# Minibinder variants against a Vibrio PadR-type regulator

The target was the transcription regulator PadR N-terminal domain-containing protein from Vibrio.

Target sequence: MSLRYVILTYLNEKPHTGYSVTKAINSSHYWSAVIQQTYREIKSLQKEGWIEEQTDSQPRGNAFTITELGKQALITWLSTPVSTSENRDTFCIKLANNSLAPTELSNELERSIKAAYKAAKQYEIHLKQPHLTTIQTLTLKKRLAEVQLNLAWYQEVKEKLC

Starting binder sequence: SNYYRRRMRRLLRQMIRVARQVLAAGEVSGRTARKIRRQIRRMRRFLRHGGSDDVLYEVGDYILGIQADHPDNPLVQRLGVLAAQLLAVLYEMD

This is the structural model for those sequences.
Amino acid sequence: MSLRYVILTYLNEKPHTGYSVTKAINSSHYWSAVIQQTYREIKSLQKEGWIEEQTDSQPRGNAFTITELGKQALITWLSTPVSTSENRDTFCIKLANNSLAPTELSNELERSIKAAYKAAKQYEIHLKQPHLTTIQTLTLKKRLAEVQLNLAWYQEVKEKLC
Amino acid sequence: SNYYRRRMRRLLRQMIRVARQVLAAGEVSGRTARKIRRQIRRMRRFLRHGGSDDVLYEVGDYILGIQADHPDNPLVQRLGVLAAQLLAVLYEMD
Repeated sequence: MSLRYVILTYLNEKPHTGYSVTKAINSSHYWSAVIQQTYREIKSLQKEGWIEEQTDSQPRGNAFTITELGKQALITWLSTPVSTSENRDTFCIKLANNSLAPTELSNELERSIKAAYKAAKQYEIHLKQPHLTTIQTLTLKKRLAEVQLNLAWYQEVKEKLC
Repeated sequence: SNYYRRRMRRLLRQMIRVARQVLAAGEVSGRTARKIRRQIRRMRRFLRHGGSDDVLYEVGDYILGIQADHPDNPLVQRLGVLAAQLLAVLYEMD
């Protein structure tokens, strides 16, 4: 659902092939995309007239540009509210069943703590990179804060359930 | 490097094999079949004579487009997975 507007965001900046837009999305830390889903969404966007093939030749595949209809669709989507009430946490549901598999869930908790430490370190490193835009910097700070919040929560779970 | 070039060539051979299976199954349109046969010829020519890596980027892009049009065809889906792997290898060689 949102993937189509993520694609439009990148195509509004410059032309992309399905491959290059997938790489751009996955490098941004805003979103993650599976290349097969990206190619399917591009077909849908092209059918809707929101994007069109670039008219000049591209040596590495078909590049697309956003159309005026696509820009209007993106602007319309930007006017919609951001949802703030999404409570979907797989790990919380699993931990509610801790008595059924305490060893397996303890092991997953330890793996999550280790992964969160690694992710926090990577975000700290990325924040030191030159040439970040303002929104890239703010996004990385958000990701780091989320990981730090998760780490604190994992430690409390470990203390109180293990 | 020699590692990525060997992997690229292995992927091309796998893609040709799976693409021929797609054609043999007879489950795609005549237009799609012609596109697949063209990509087989381009991959075979590259394996025999070499050439610009740009040709292979185009092959991968075309096959991913075909994959997108055939979500329920297991052989086309497998071919598209190989095409994605090819593009990833070409990116590393760049």

All structures and all effects on binding described here were computed, and none was measured in an experiment.

## 1. D to Y at position 94

Changing D to Y at position 94, the binder's last residue, was predicted to be harmful. In the parent, D94 formed a salt bridge with target R60, whereas the tyrosine found no lasting partner. Binder E58 also lost its packing against R60. Removing a negative charge near this arginine probably accounted for the cost, and the starting design remained the parent.

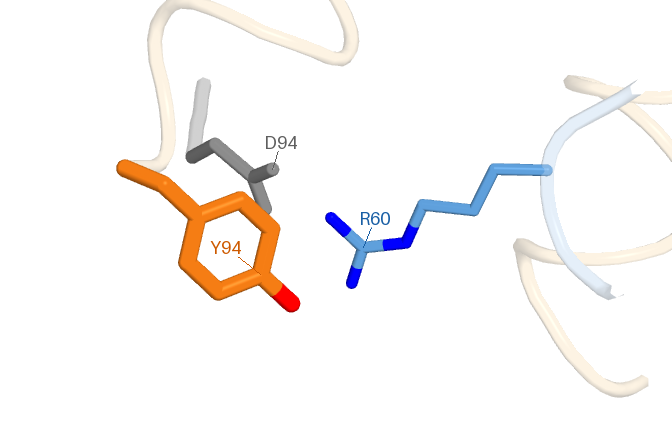
D to Y at position 94 beside target R60, with the old side chain in gray, the new one in orange and target residues in blue. Dashes in these pictures mark polar contacts in a single prediction; the description keeps to bonds found in a majority of the models.

## 2. D to W at position 61

The mutation of D to W at position 61, in helix 3, was predicted to be very harmful. The aspartate had hydrogen-bonded to target Y39 and to the backbone of target N62 while resting against target G61. With tryptophan, the binder could not be placed reliably. A large ring seemed a poor substitute for a short hydrogen-bond acceptor so close to the target's backbone.

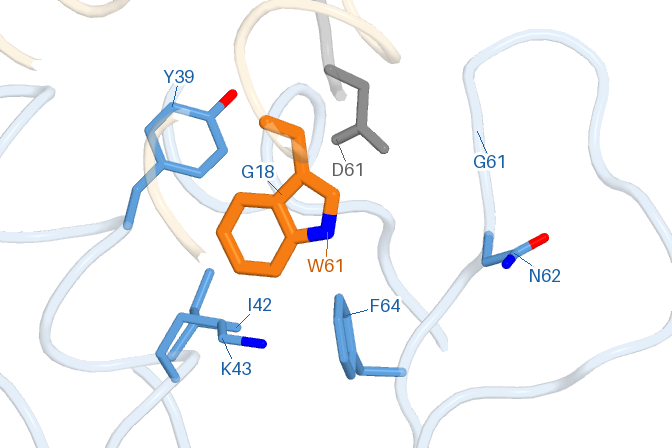
D to W at position 61, with surrounding target residues including Y39, G61 and N62.

## 3. D to E at position 61

A variant with D to E at position 61 was also predicted to be very harmful. Glutamate kept the charge and the hydrogen bond to target Y39, but it bonded to target T17 and the backbone of Y19 in place of the contacts with G61 and N62. One extra methylene apparently carried the carboxylate away from its best partners, suggesting that charge alone was not enough. D61 was retained.

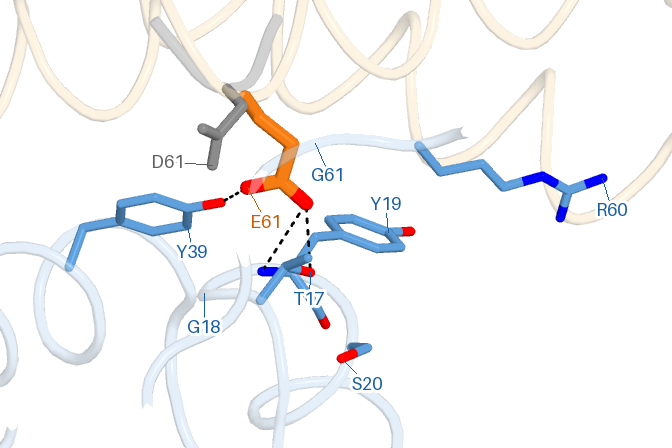
D to E at position 61, shown with target residues including T17, Y19, Y39 and G61.

## 4. A to F at position 84

Replacing A with F at position 84, in helix 4, was strongly harmful in the prediction. The alanine had only grazed target I35 and Q36, and the variant gave no dependable model of the complex. There may have been too little room for a phenyl ring, so the light contact did not necessarily mark a cavity to fill.

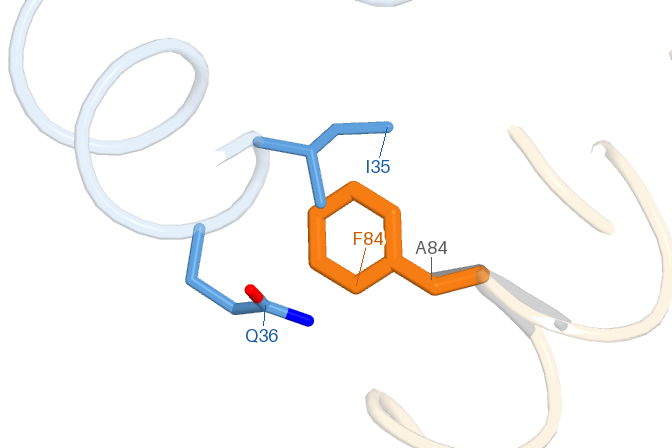
A to F at position 84, laid onto the parent's pose near target I35 and Q36.

## 5. L to V at position 87

For L to V at position 87, the predicted effect was severely harmful. The helix 4 leucine had lain against target Y19, and with valine the binder's placement became uncertain. The shorter side chain may have fallen short of the aromatic ring, and its branching near the backbone is also less suited to a helix. Leucine stayed.

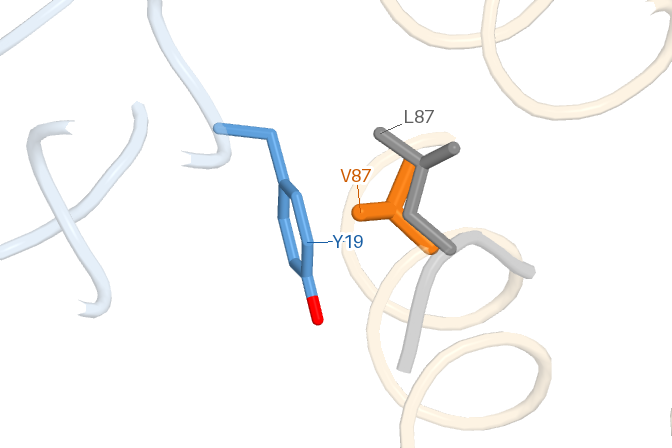
L to V at position 87 next to target Y19.

## 6. L to M at position 64

Exchanging L for M at position 64, in helix 3, was predicted to be very harmful. Leucine had made nonpolar contacts with target I35 and Y39, but no trustworthy arrangement emerged for the variant. Methionine is similarly large and hydrophobic, so the result suggested that this patch depended on leucine's branched, less flexible shape.

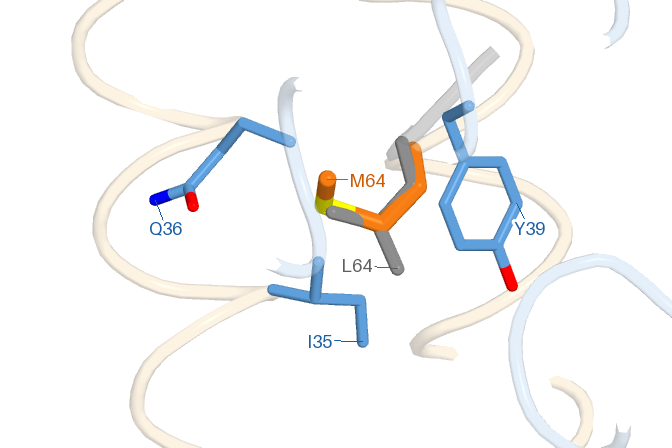
L to M at position 64 with target I35, Q36 and Y39.

## 7. Y to S at position 91

The mutation of Y to S at position 91, in helix 4, was predicted to be helpful. Tyrosine had leaned against target Y19 and K23, and serine formed hydrogen bonds to both. Binder Y57 also gained packing against Y19. The small polar side chain may have helped through its own bonds or by letting the binder settle more closely around Y19. This variant became the parent.

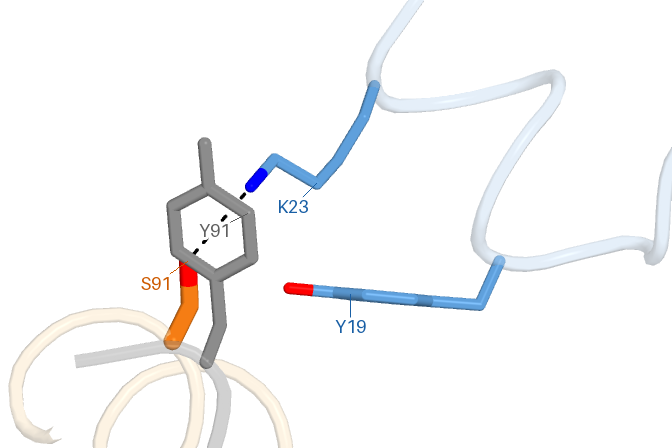
Y to S at position 91 beside target Y19 and K23.

## 8. L to Y at position 64

On the new parent, L to Y at position 64 was predicted to be very harmful. Where leucine had fitted against target I35 and Y39, tyrosine left the complex without a well-defined structure. Its longer, rigid ring and polar tip were probably hard to accommodate, in keeping with a site selective for shape.

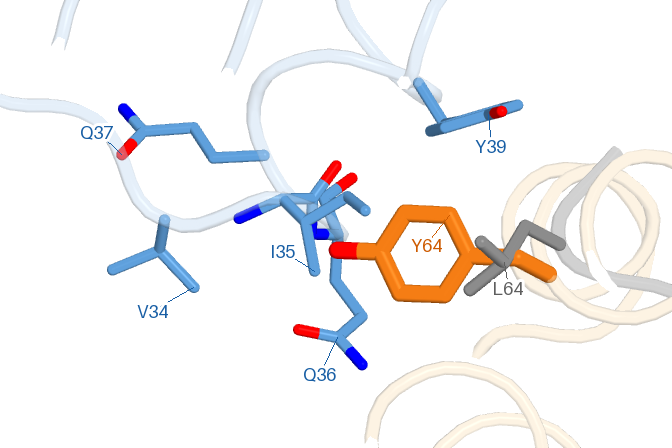
L to Y at position 64, overlaid on the parent's pose with target residues including I35, Q36 and Y39.

## 9. D to Y at position 61

Changing D to Y at position 61 had a strongly harmful predicted effect. The aspartate's contacts with target Y39, G61 and N62 had persisted in the parent, but this variant could not be positioned with confidence. Like tryptophan and glutamate, tyrosine presumably reached too far to reproduce them.

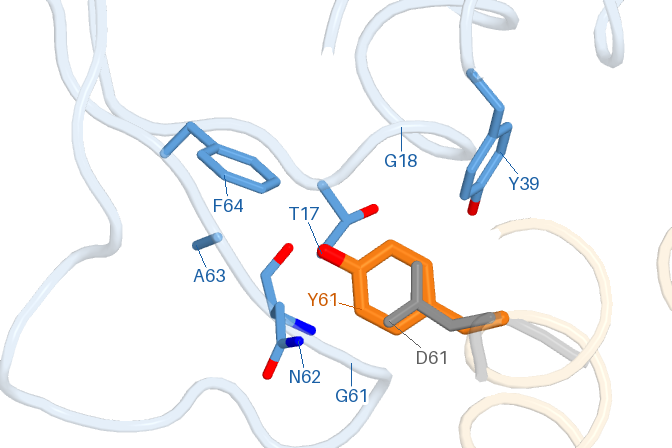
D to Y at position 61, superimposed on the parent's pose among target residues including Y39, G61 and N62.

## 10. L to F at position 87

The variant with L to F at position 87 was predicted to be harmless, ranking about level with the parent. Phenylalanine kept the contact with target Y19 and added one with I35, while binder S91 lost its hydrogen bonds to target Y19 and K23. The gain and losses may have offset each other. Taken with valine, this suggested that the position needed a hydrophobic side chain of sufficient reach. The parent kept L87.

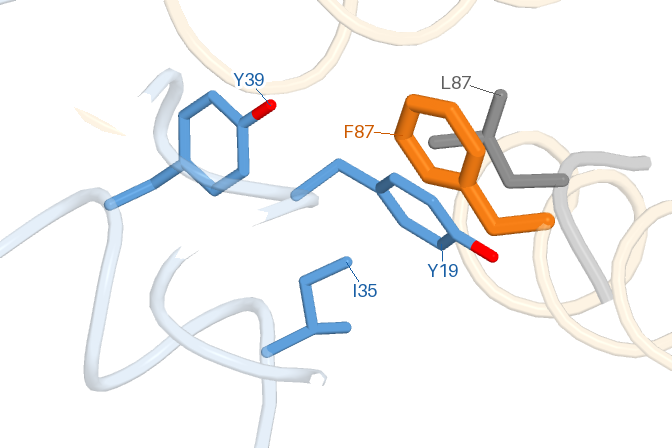
L to F at position 87 with target Y19, I35 and Y39.

## 11. S to E at position 91

Mutating S to E at position 91 was neutral in the prediction. Glutamate preserved the hydrogen bond to target Y19 and lay against K23, to which serine had been hydrogen-bonded. No salt bridge appeared despite the opposite charges. Either polar residue seemed acceptable here, and serine was carried forward.

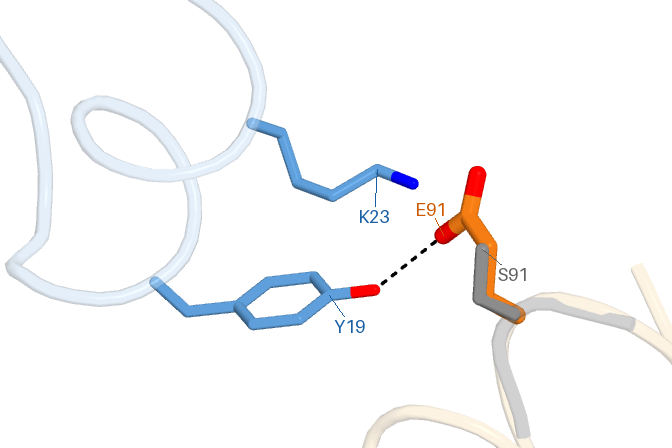
S to E at position 91 near target Y19 and K23.

## 12. G to N at position 65

In helix 3, G to N at position 65 was predicted to be harmless. Glycine had scarcely reached target Y39 and K43, whereas asparagine packed against both. There was evidently room for a side chain, but the contacts did not explain why adding one brought no benefit. The mutation was not kept.

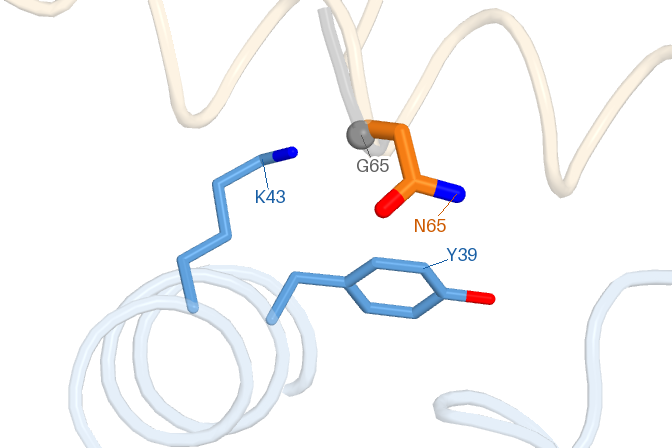
G to N at position 65 beside target Y39 and K43.

## 13. D to W at position 54

The prediction for D to W at position 54 was a very harmful effect. This helix 3 aspartate had sat against target P59 and R60 and formed a salt bridge with the arginine. The variant had no reliable bound orientation. Lost charge pairing, added bulk beside the target loop or both could have been responsible.

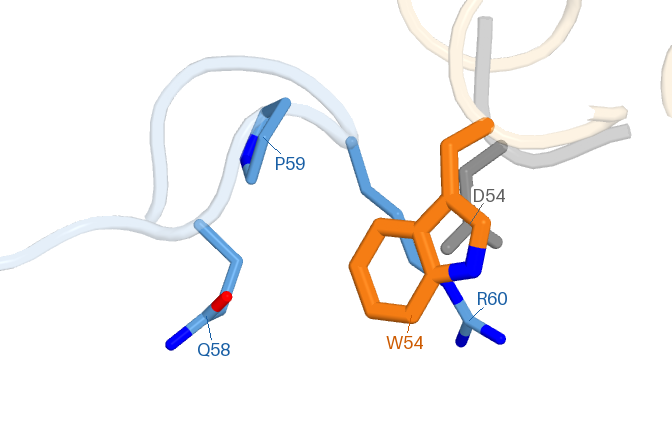
D to W at position 54 with target Q58, P59 and R60.

## 14. E to A at position 58

Replacing E with A at position 58, in helix 3, was predicted to be helpful. In the parent, glutamate only brushed target P59, R60 and G61. Alanine packed against R60, and binder Y62 gained contacts with target G61 and N62, although binder S91 lost its hydrogen bond to target Y19. Trimming a long, little-used side chain probably let the helix and the target loop fit together better. The variant, carrying both A58 and S91, became the parent.

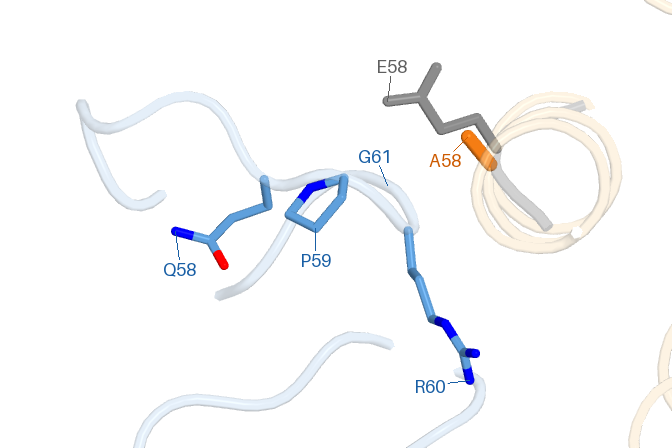
E to A at position 58 alongside target Q58, P59, R60 and G61.

## 15. Y to F at position 57

The mutation of Y to F at position 57, in helix 3, was predicted to be harmless, with no clear gain. Both rings contacted target Y19 and R60, and binder S91 recovered its hydrogen bond to Y19 in the variant. The hydroxyl therefore appeared dispensable in this parent, with the ring providing the packing. Y57 remained.

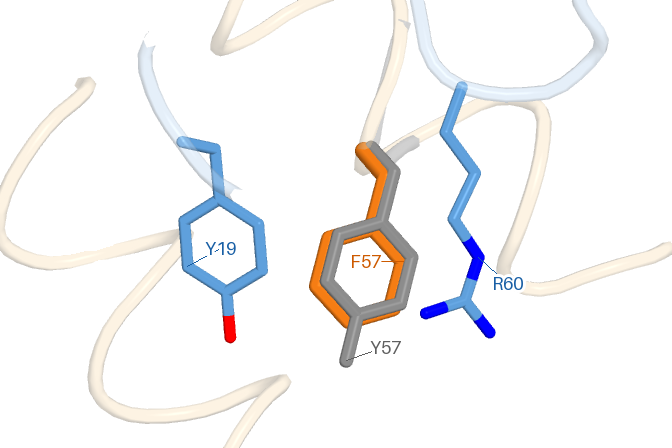
Y to F at position 57 with target Y19 and R60.

## 16. L to V at position 64

A change of L to V at position 64 was predicted to be harmful. Valine still touched target Y39 but no longer reached I35, and binder Y62 lost its contacts with target G61 and N62. Binder S91 gained a hydrogen bond and packing with target Y19, which apparently did not compensate. Shorter, more flexible and bulkier replacements had all ranked below leucine, which was retained.

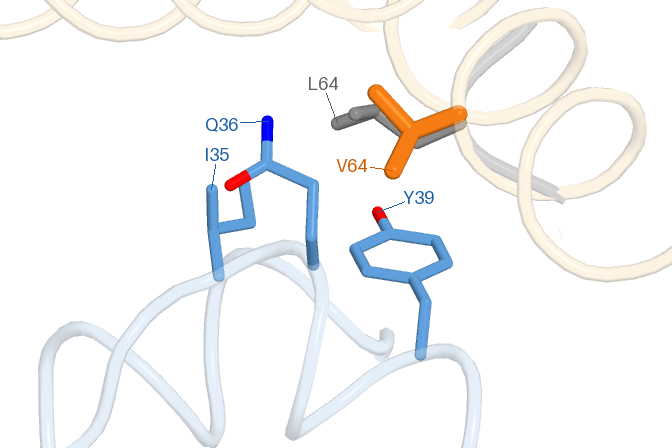
L to V at position 64 near target I35, Q36 and Y39.

## 17. V to N at position 81

In helix 4, V to N at position 81 was predicted to make little difference. Valine had made only marginal contact with target Q36, and asparagine formed a hydrogen bond to it, while binder Y62 lost its contact with target G61. The new bond may have done little more than replace bonds to water. The parent was left unchanged.

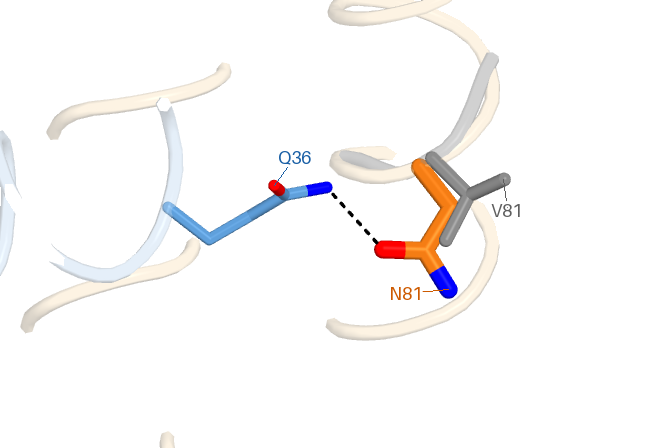
V to N at position 81 next to target Q36.

## Final design and what the predictions favor

The best design was variant 14, which combined Y to S at position 91 with E to A at position 58. It ranked far above the start in predicted binding, and its interface was modelled with confidence.

Final binder sequence: SNYYRRRMRRLLRQMIRVARQVLAAGEVSGRTARKIRRQIRRMRRFLRHGGSDDVLYAVGDYILGIQADHPDNPLVQRLGVLAAQLLAVLSEMD

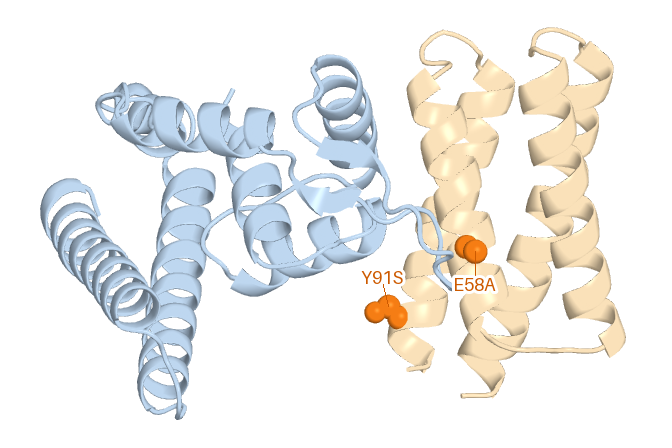
The whole final complex, with the target in pale blue, the binder in pale orange and the changed side chains, A58 and S91, as orange spheres.

The predictions favor an interface carried by helix 3 and supported by helix 4. Its most selective tested positions were binder D61, a short carboxylate bonding to target Y39 and the N62 backbone, and binder L64, fitted against target I35 and Y39. Binder position 87 favors a hydrophobic residue long enough to reach target Y19, such as leucine or phenylalanine. Aspartates at binder positions 54 and 94 appear worth keeping near target R60, although each was compared with only one aromatic replacement and only D54 held its salt bridge in the final model. Binder A68 rested against target Y39, R40 and K43, and binder D69 paired with K43, but neither was varied.

Around this core, the predictions favor alanine over glutamate at binder position 58 and serine or glutamate over tyrosine at 91, and they accept tyrosine or phenylalanine at 57. They argue against large rings at binder positions 54, 61, 64 and 84, and against even conservative substitutions at 61 and 64. Extra contacts at 65, 81 and 87 brought no predicted advantage, whereas both improvements came from smaller side chains and were accompanied by new packing elsewhere in the interface.